Target, the molybdopterin synthase sulfur carrier subunit from Panagrolaimidae: MTFEVHILLFGSARELAGNDRIKINVKPQTTTAEIVHEISEKYPILKEIAPHCVLAVGERYRHHHERLFLESSTEIALIPPISGG

Starting antibody Fv: VH: QVQLQESGAELVRPGASVKLSCKASGYTFTSSYANWVKQRPGQGLEWIGNINEYYDDTNYNQKFKDKATLTVDKSSNTAYIQLSSPTSEDSAVYYCTRLYKLIEYWGQGTTLTVSA VL: DIQLTQSPALMSASPGEKVTMTCSASSSIDSIYWYQQKPRSSPKPWIYLSSKLASGVPARFSGSGSGTSYSLTISSMEAEDAATYYCQQRKSSPPTFGGGTKLELK

The site centers on a short target helix carrying Arg14 and Glu15, with its flanking loops and nearby Lys23 and Tyr43. The antibody's light chain faces target Phe10, Gly11, Arg14 and Glu15, while its heavy chain reaches from Glu15 across Asn19 to Lys23 and Tyr43. Numbering is sequential along each chain. All structures and binding effects here are computed and would need confirming by experiment.

## Step 1

Combining heavy-chain Leu102 to Val, light-chain Leu49 to Ile and light-chain Arg90 to Ala appears detrimental to predicted binding. The original residues all touch target Glu15, the leucines by packing and the arginine through a salt bridge. Removing that charge and reshaping the packing may leave the helix poorly held. The variant has no reliable pose and is set aside.

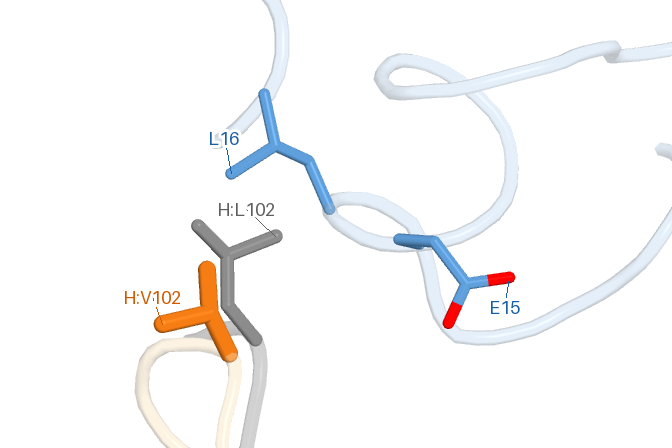
Heavy-chain Leu102 to Val, overlaid on the earlier pose near target Glu15 and Leu16, with the old side chain gray, the new one orange and target residues blue. Each close-up shows one of several predicted models, with close polar atoms joined by dashes; the discussion ignores those that don't recur across predictions.

## Step 2

The set of light-chain Tyr33 to Lys, Leu49 to Phe and Ser92 to Thr is worth a look, because it leaves predicted binding about the same. Light-chain Tyr33 hydrogen-bonds to target Arg14 and Glu15, whereas lysine only grazes Glu15. Light-chain Phe49 still packs against Glu15 but loses Gly11, and light-chain Thr92 makes no lasting contact. These losses do not explain the level result. The working design is unchanged.

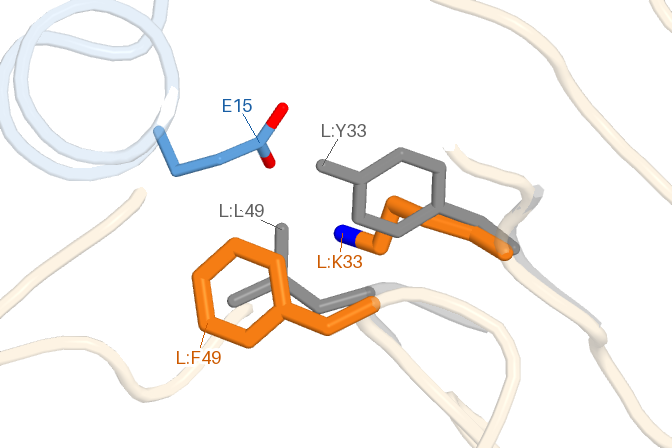
Light-chain Tyr33 to Lys and Leu49 to Phe near target Glu15, with the old binder overlaid on the new pose.

## Step 3

Once heavy-chain Asn50 to Leu, Asp57 to Gln and Asn59 to Ser are in the sequence, affinity is expected to be lower. Heavy-chain Asn50 hydrogen-bonds to target Asn19, which a leucine side chain cannot do, and heavy-chain Asp57 lies against target Lys23, where glutamine offers no opposite charge. Either loss could matter, but the variant's placement is too uncertain to tell. It is dropped.

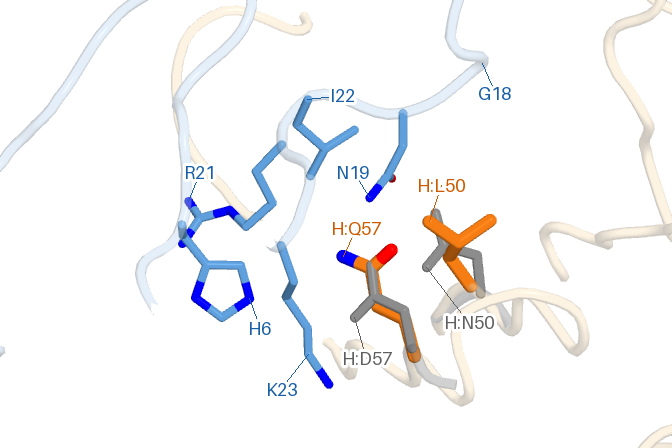
Heavy-chain Asp57 to Gln and Asn50 to Leu, overlaid on the earlier pose near target Asn19 and Lys23.

## Step 4

For heavy-chain Tyr33 to Ser and Tyr55 to Met with light-chain Leu49 to Thr, the predicted binding outlook is negative. The heavy-chain tyrosines rest on target Asn19 and Tyr43, respectively, and the leucine covers target Gly11 and Glu15. Losing so much packing surface may be why no convincing pose emerges. None of the replacements is kept.

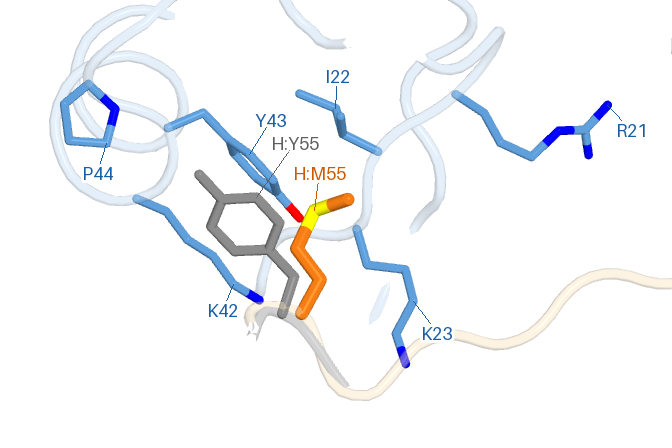
Heavy-chain Tyr55 to Met, overlaid on the earlier pose near target Lys42, Tyr43 and Pro44.

## Step 5

With light-chain Asp30 to Ser and Ser93 to Thr, predicted binding deteriorates relative to the working design. Light-chain Asp30 forms a salt bridge with target Arg14 and a hydrogen bond to the Gly11 backbone, while light-chain Ser93 only brushes target Asp20. The lost charge is the likelier cause, though it is not tested alone and the new pose is unresolved. Both original residues stay.

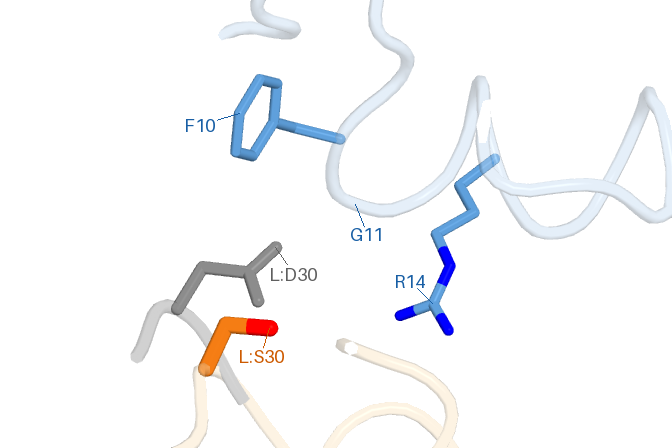
Light-chain Asp30 to Ser beside target Phe10, Gly11 and Arg14.

## Step 6

Modelled binding with heavy-chain Asp57 to Glu, light-chain Arg90 to Thr and light-chain Ser93 to Asn worsens. Glutamate preserves the charge near target Lys23, but threonine cannot reproduce the arginine's salt bridge to target Glu15. As in step 1, removing light-chain Arg90 coincides with an unreliable pose, suggesting that it contributes. The working design stands.

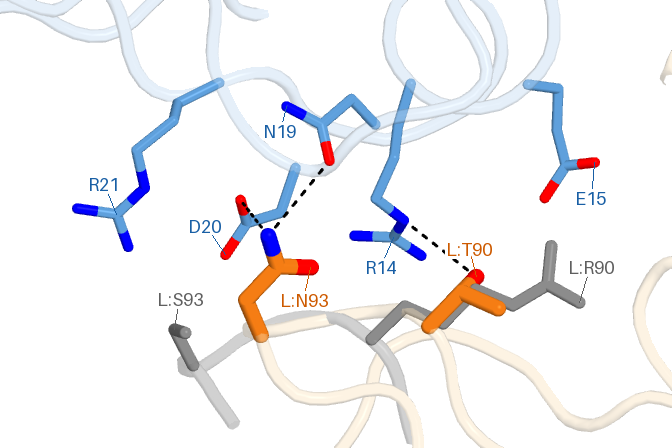
Light-chain Arg90 to Thr and Ser93 to Asn near target Arg14, Glu15 and Asp20.

## Step 7

Pairing heavy-chain Ser31 to Thr with light-chain Pro95 to Tyr appears strongly beneficial to predicted binding. Neither original residue holds a stable contact. The threonine, with its extra methyl group, packs against target Tyr43. The tyrosine lies on target Asp20 and hydrogen-bonds to Asn19, Asp20 and the Asp20 backbone, its long reach and hydroxyl apparently suiting this polar loop.

Elsewhere, heavy-chain Asp57 gains a salt bridge to target Lys23 and heavy-chain Ser32 bonds to the target Ala17 backbone, while heavy-chain Leu99 leaves target Gly18. The credit cannot be divided between the replacements, and both enter the working design.

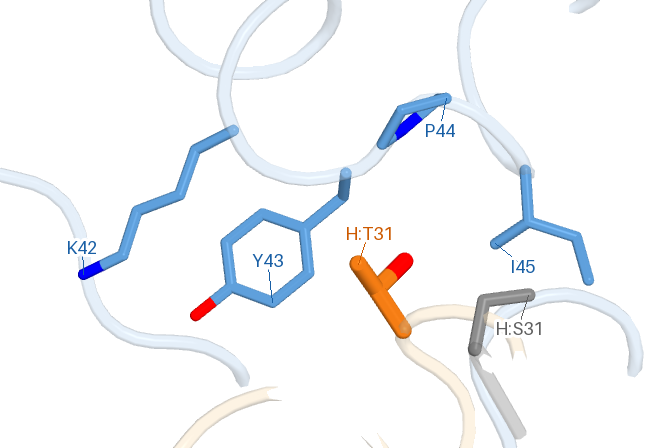
Heavy-chain Ser31 to Thr near target Tyr43 and Pro44, with the old binder overlaid on the new pose.

## Step 8

Light-chain Lys52 to Arg is worth a look, because it hardly moves predicted binding. The lysine skims target Gly85, whereas arginine packs against it and hydrogen-bonds to Ser83. These residues belong to the target's C-terminal tail, which may be too mobile for added contacts to count for much. Lysine is retained here.

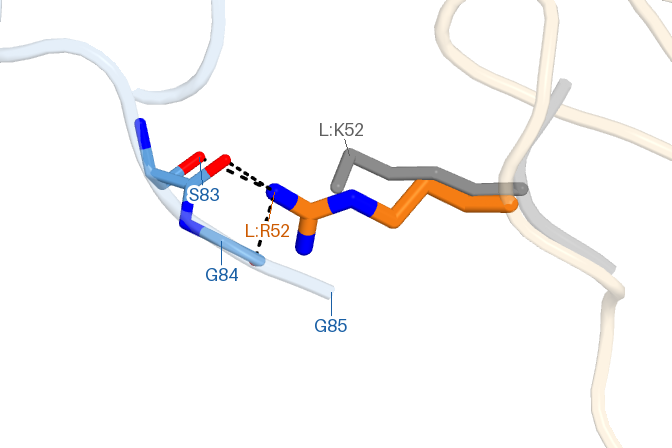
Light-chain Lys52 to Arg beside target Ser83, Gly84 and Gly85.

## Step 9

Once heavy-chain Leu99 to Asn, light-chain Tyr48 to Met and light-chain Lys52 to Arg are introduced, affinity is predicted to be higher. The asparagine exchanges leucine's packing on target Glu15 for a hydrogen bond to its backbone. The methionine lightly touches Glu15, where tyrosine had no lasting contact, and the arginine now forms a salt bridge with Glu15.

Heavy-chain Tyr33 and Asn35 also gain backbone partners in target Ala17 and Gly18, respectively, while heavy-chain Ser32 trades its Ala17 hydrogen bond for packing. Since the arginine alone was neutral, the gain probably needs at least one of its companions. All three are carried forward.

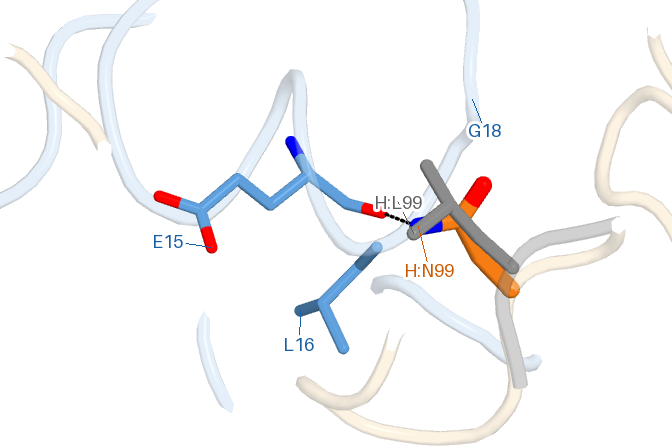
Heavy-chain Leu99 to Asn beside target Glu15, Leu16 and Gly18.

## Step 10

The computed binding outlook for heavy-chain Ser32 to Ile with light-chain Tyr95 to Thr is negative. Serine sits against target Ala17, but the larger isoleucine only grazes Leu16, Ala17 and Ile45. Heavy-chain Thr30, Thr31 and Tyr33 lose contacts too, which suggests crowding of their loop. Threonine at light-chain 95 seems too short to reach target Asn19 and Asp20. The pair is discarded.

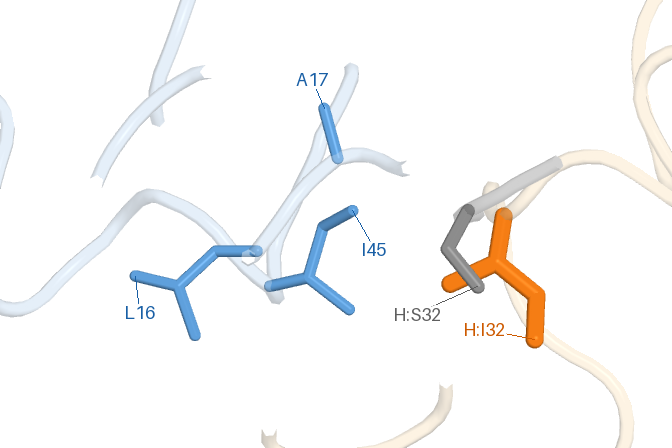
Heavy-chain Ser32 to Ile near target Leu16, Ala17 and Ile45.

## Step 11

With heavy-chain Thr31 to Ile and Asn35 to Leu, predicted binding deteriorates sharply against the working design. The isoleucine packs on target Ile45 instead of Tyr43 and Pro44, and the leucine cannot maintain the hydrogen bond to the target Gly18 backbone. The pose shifts, and heavy-chain Tyr33 trades its backbone bond to target Ala17 for other contacts along the helix. Added hydrophobicity seems a poor substitute for the earlier fit, and neither replacement is adopted.

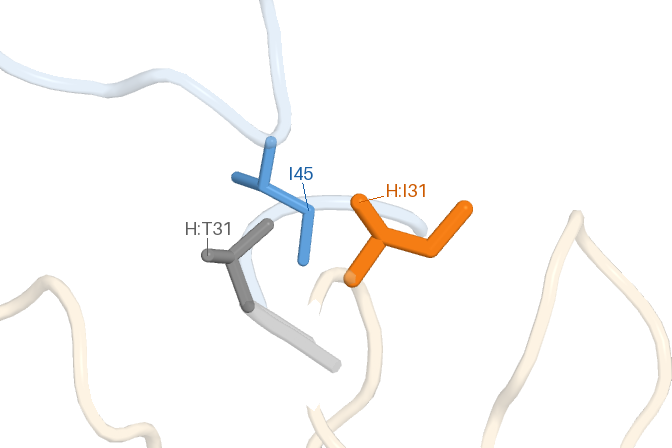
Heavy-chain Thr31 to Ile near target Ile45, with the old binder overlaid on the new pose.

## Step 12

Predicted binding with heavy-chain Tyr55 to Leu and light-chain Tyr95 to Gly worsens greatly. The heavy-chain tyrosine packs against target Lys42 and Tyr43 and bonds to the Lys42 backbone, while the light-chain tyrosine holds target Asn19 and Asp20. Removing both rings plausibly releases separate anchors, and no dependable pose remains. Both tyrosines stay.

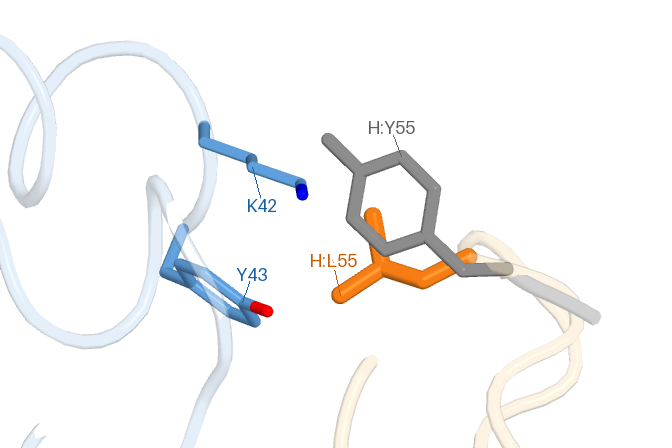
Heavy-chain Tyr55 to Leu beside target Lys42 and Tyr43.

## Step 13

Combining heavy-chain Thr31 to Pro, light-chain Leu49 to Phe and light-chain Arg52 to Leu appears highly detrimental to modelled binding. Proline may distort the loop that meets target Tyr43 and Pro44, and leucine cannot keep the arginine's salt bridge to target Glu15. The phenylalanine was tolerated in step 2, making it a weaker suspect, though the pose is too uncertain to confirm this. The variant is set aside.

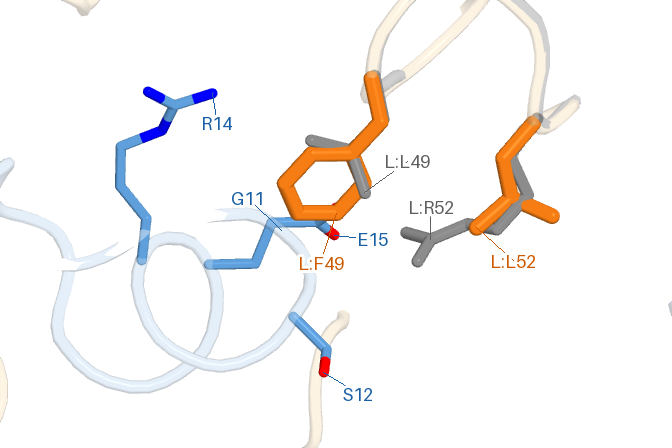
Light-chain Leu49 to Phe and Arg52 to Leu, overlaid on the earlier pose near target Gly11 and Glu15.

## Step 14

The pairing of heavy-chain Ser32 to Val and Asn99 to Asp is worth a look, because it impairs predicted binding. Valine makes only glancing contact with target Leu16 and Ala17, and the neighboring contacts lost in step 10 disappear again, consistent with too little room for a branched side chain. Aspartate loses the hydrogen bond to the target Glu15 backbone and puts a negative charge near that acidic residue. Neither is kept.

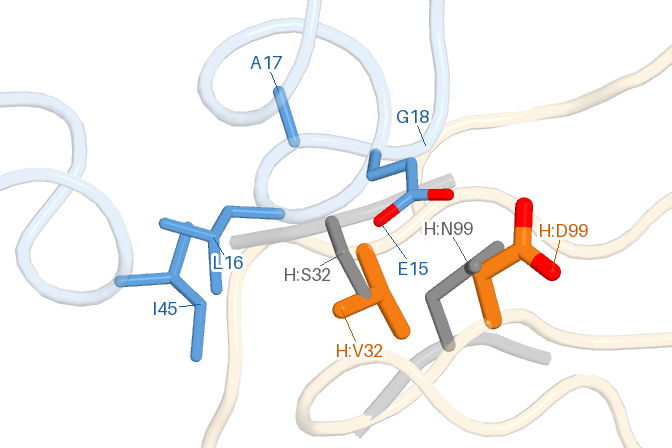
Heavy-chain Ser32 to Val and Asn99 to Asp near target Glu15, Leu16, Ala17 and Gly18.

## Step 15

Once light-chain Tyr33 to Arg is in the sequence, affinity is expected to be higher. The tyrosine hydrogen-bonds to target Arg14 and packs on Glu15, whereas arginine forms a salt bridge with Glu15. This apparently outweighs the loss of the heavy-chain Asn99 bond to Glu15 and of light-chain Ser31 and Arg90 contacts with Arg14. Lysine made no such bridge in step 2, albeit in another background, so the reach and shape of the guanidinium group may matter as well as charge. The arginine joins the working design.

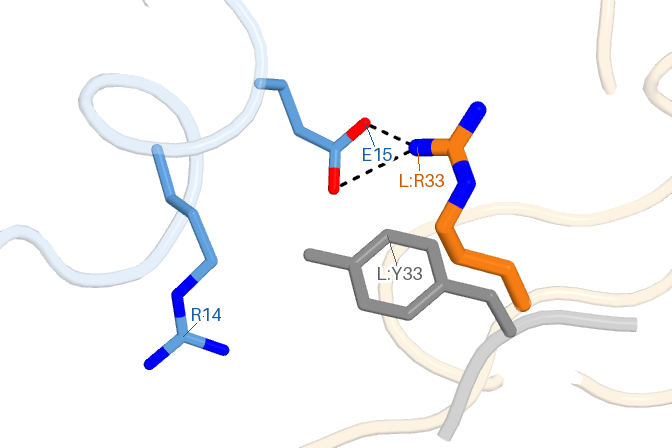
Light-chain Tyr33 to Arg beside target Arg14 and Glu15.

## Step 16

For heavy-chain Tyr55 to Phe, the predicted binding outlook is neutral. Phenylalanine loses the hydrogen bond to the target Lys42 backbone but preserves packing on Lys42 and Tyr43. Together with the poorer methionine and leucine variants, which also carry other replacements, this suggests that the ring matters more than its hydroxyl. Tyrosine remains.

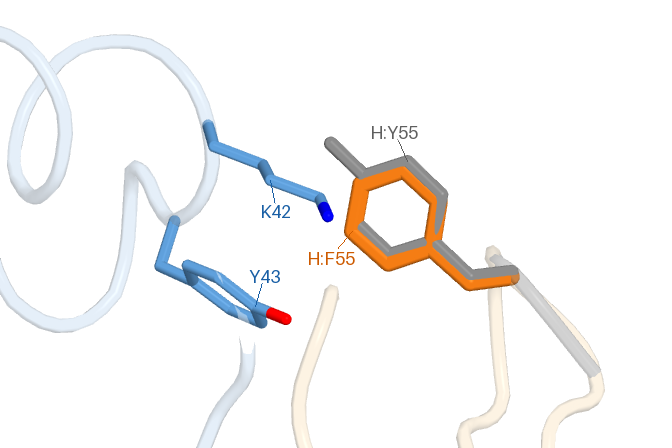
Heavy-chain Tyr55 to Phe beside target Lys42 and Tyr43.

## The resulting design

The best design is that of step 15, which has a confidently modelled interface and is predicted to bind far better than the start. It carries heavy-chain Thr31 and Asn99 with light-chain Arg33, Met48, Arg52 and Tyr95.

Final sequence: VH: QVQLQESGAELVRPGASVKLSCKASGYTFTTSYANWVKQRPGQGLEWIGNINEYYDDTNYNQKFKDKATLTVDKSSNTAYIQLSSPTSEDSAVYYCTRNYKLIEYWGQGTTLTVSA VL: DIQLTQSPALMSASPGEKVTMTCSASSSIDSIRWYQQKPRSSPKPWIMLSSRLASGVPARFSGSGSGTSYSLTISSMEAEDAATYYCQQRKSSPYTFGGGTKLELK

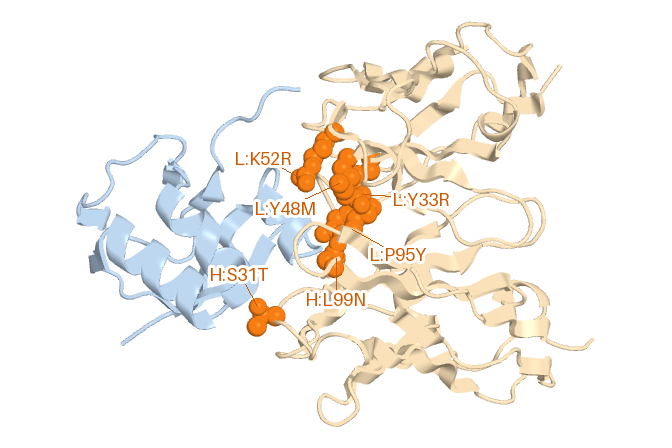
The whole final complex, with the target pale blue, the binder pale orange and side chains that differ from the start as orange spheres.

The predictions favor complementary charges at the target helix: light-chain Arg33 for Glu15 and light-chain Asp30 for Arg14, with light-chain Leu49 and heavy-chain Leu102 packing alongside. At the target loop from Gly18 to Asp20 they favor hydrogen-bonding side chains, namely heavy-chain Asn35 and Asn50 and the long light-chain Tyr95, with heavy-chain Tyr33 packed against the loop. Heavy-chain Asp57 pairs with target Lys23. The target patch from Lys42 to Ile45 is best met by an aromatic ring at heavy-chain 55 and the compact heavy-chain Thr30 and Thr31.

Largely on the evidence of combined replacements, the predictions disfavor branched bulk at heavy-chain 32, leucine in place of heavy-chain Asn35 or Asn50, and shortening light-chain Tyr95. They also argue against removing positive charge or adding negative charge near target Glu15.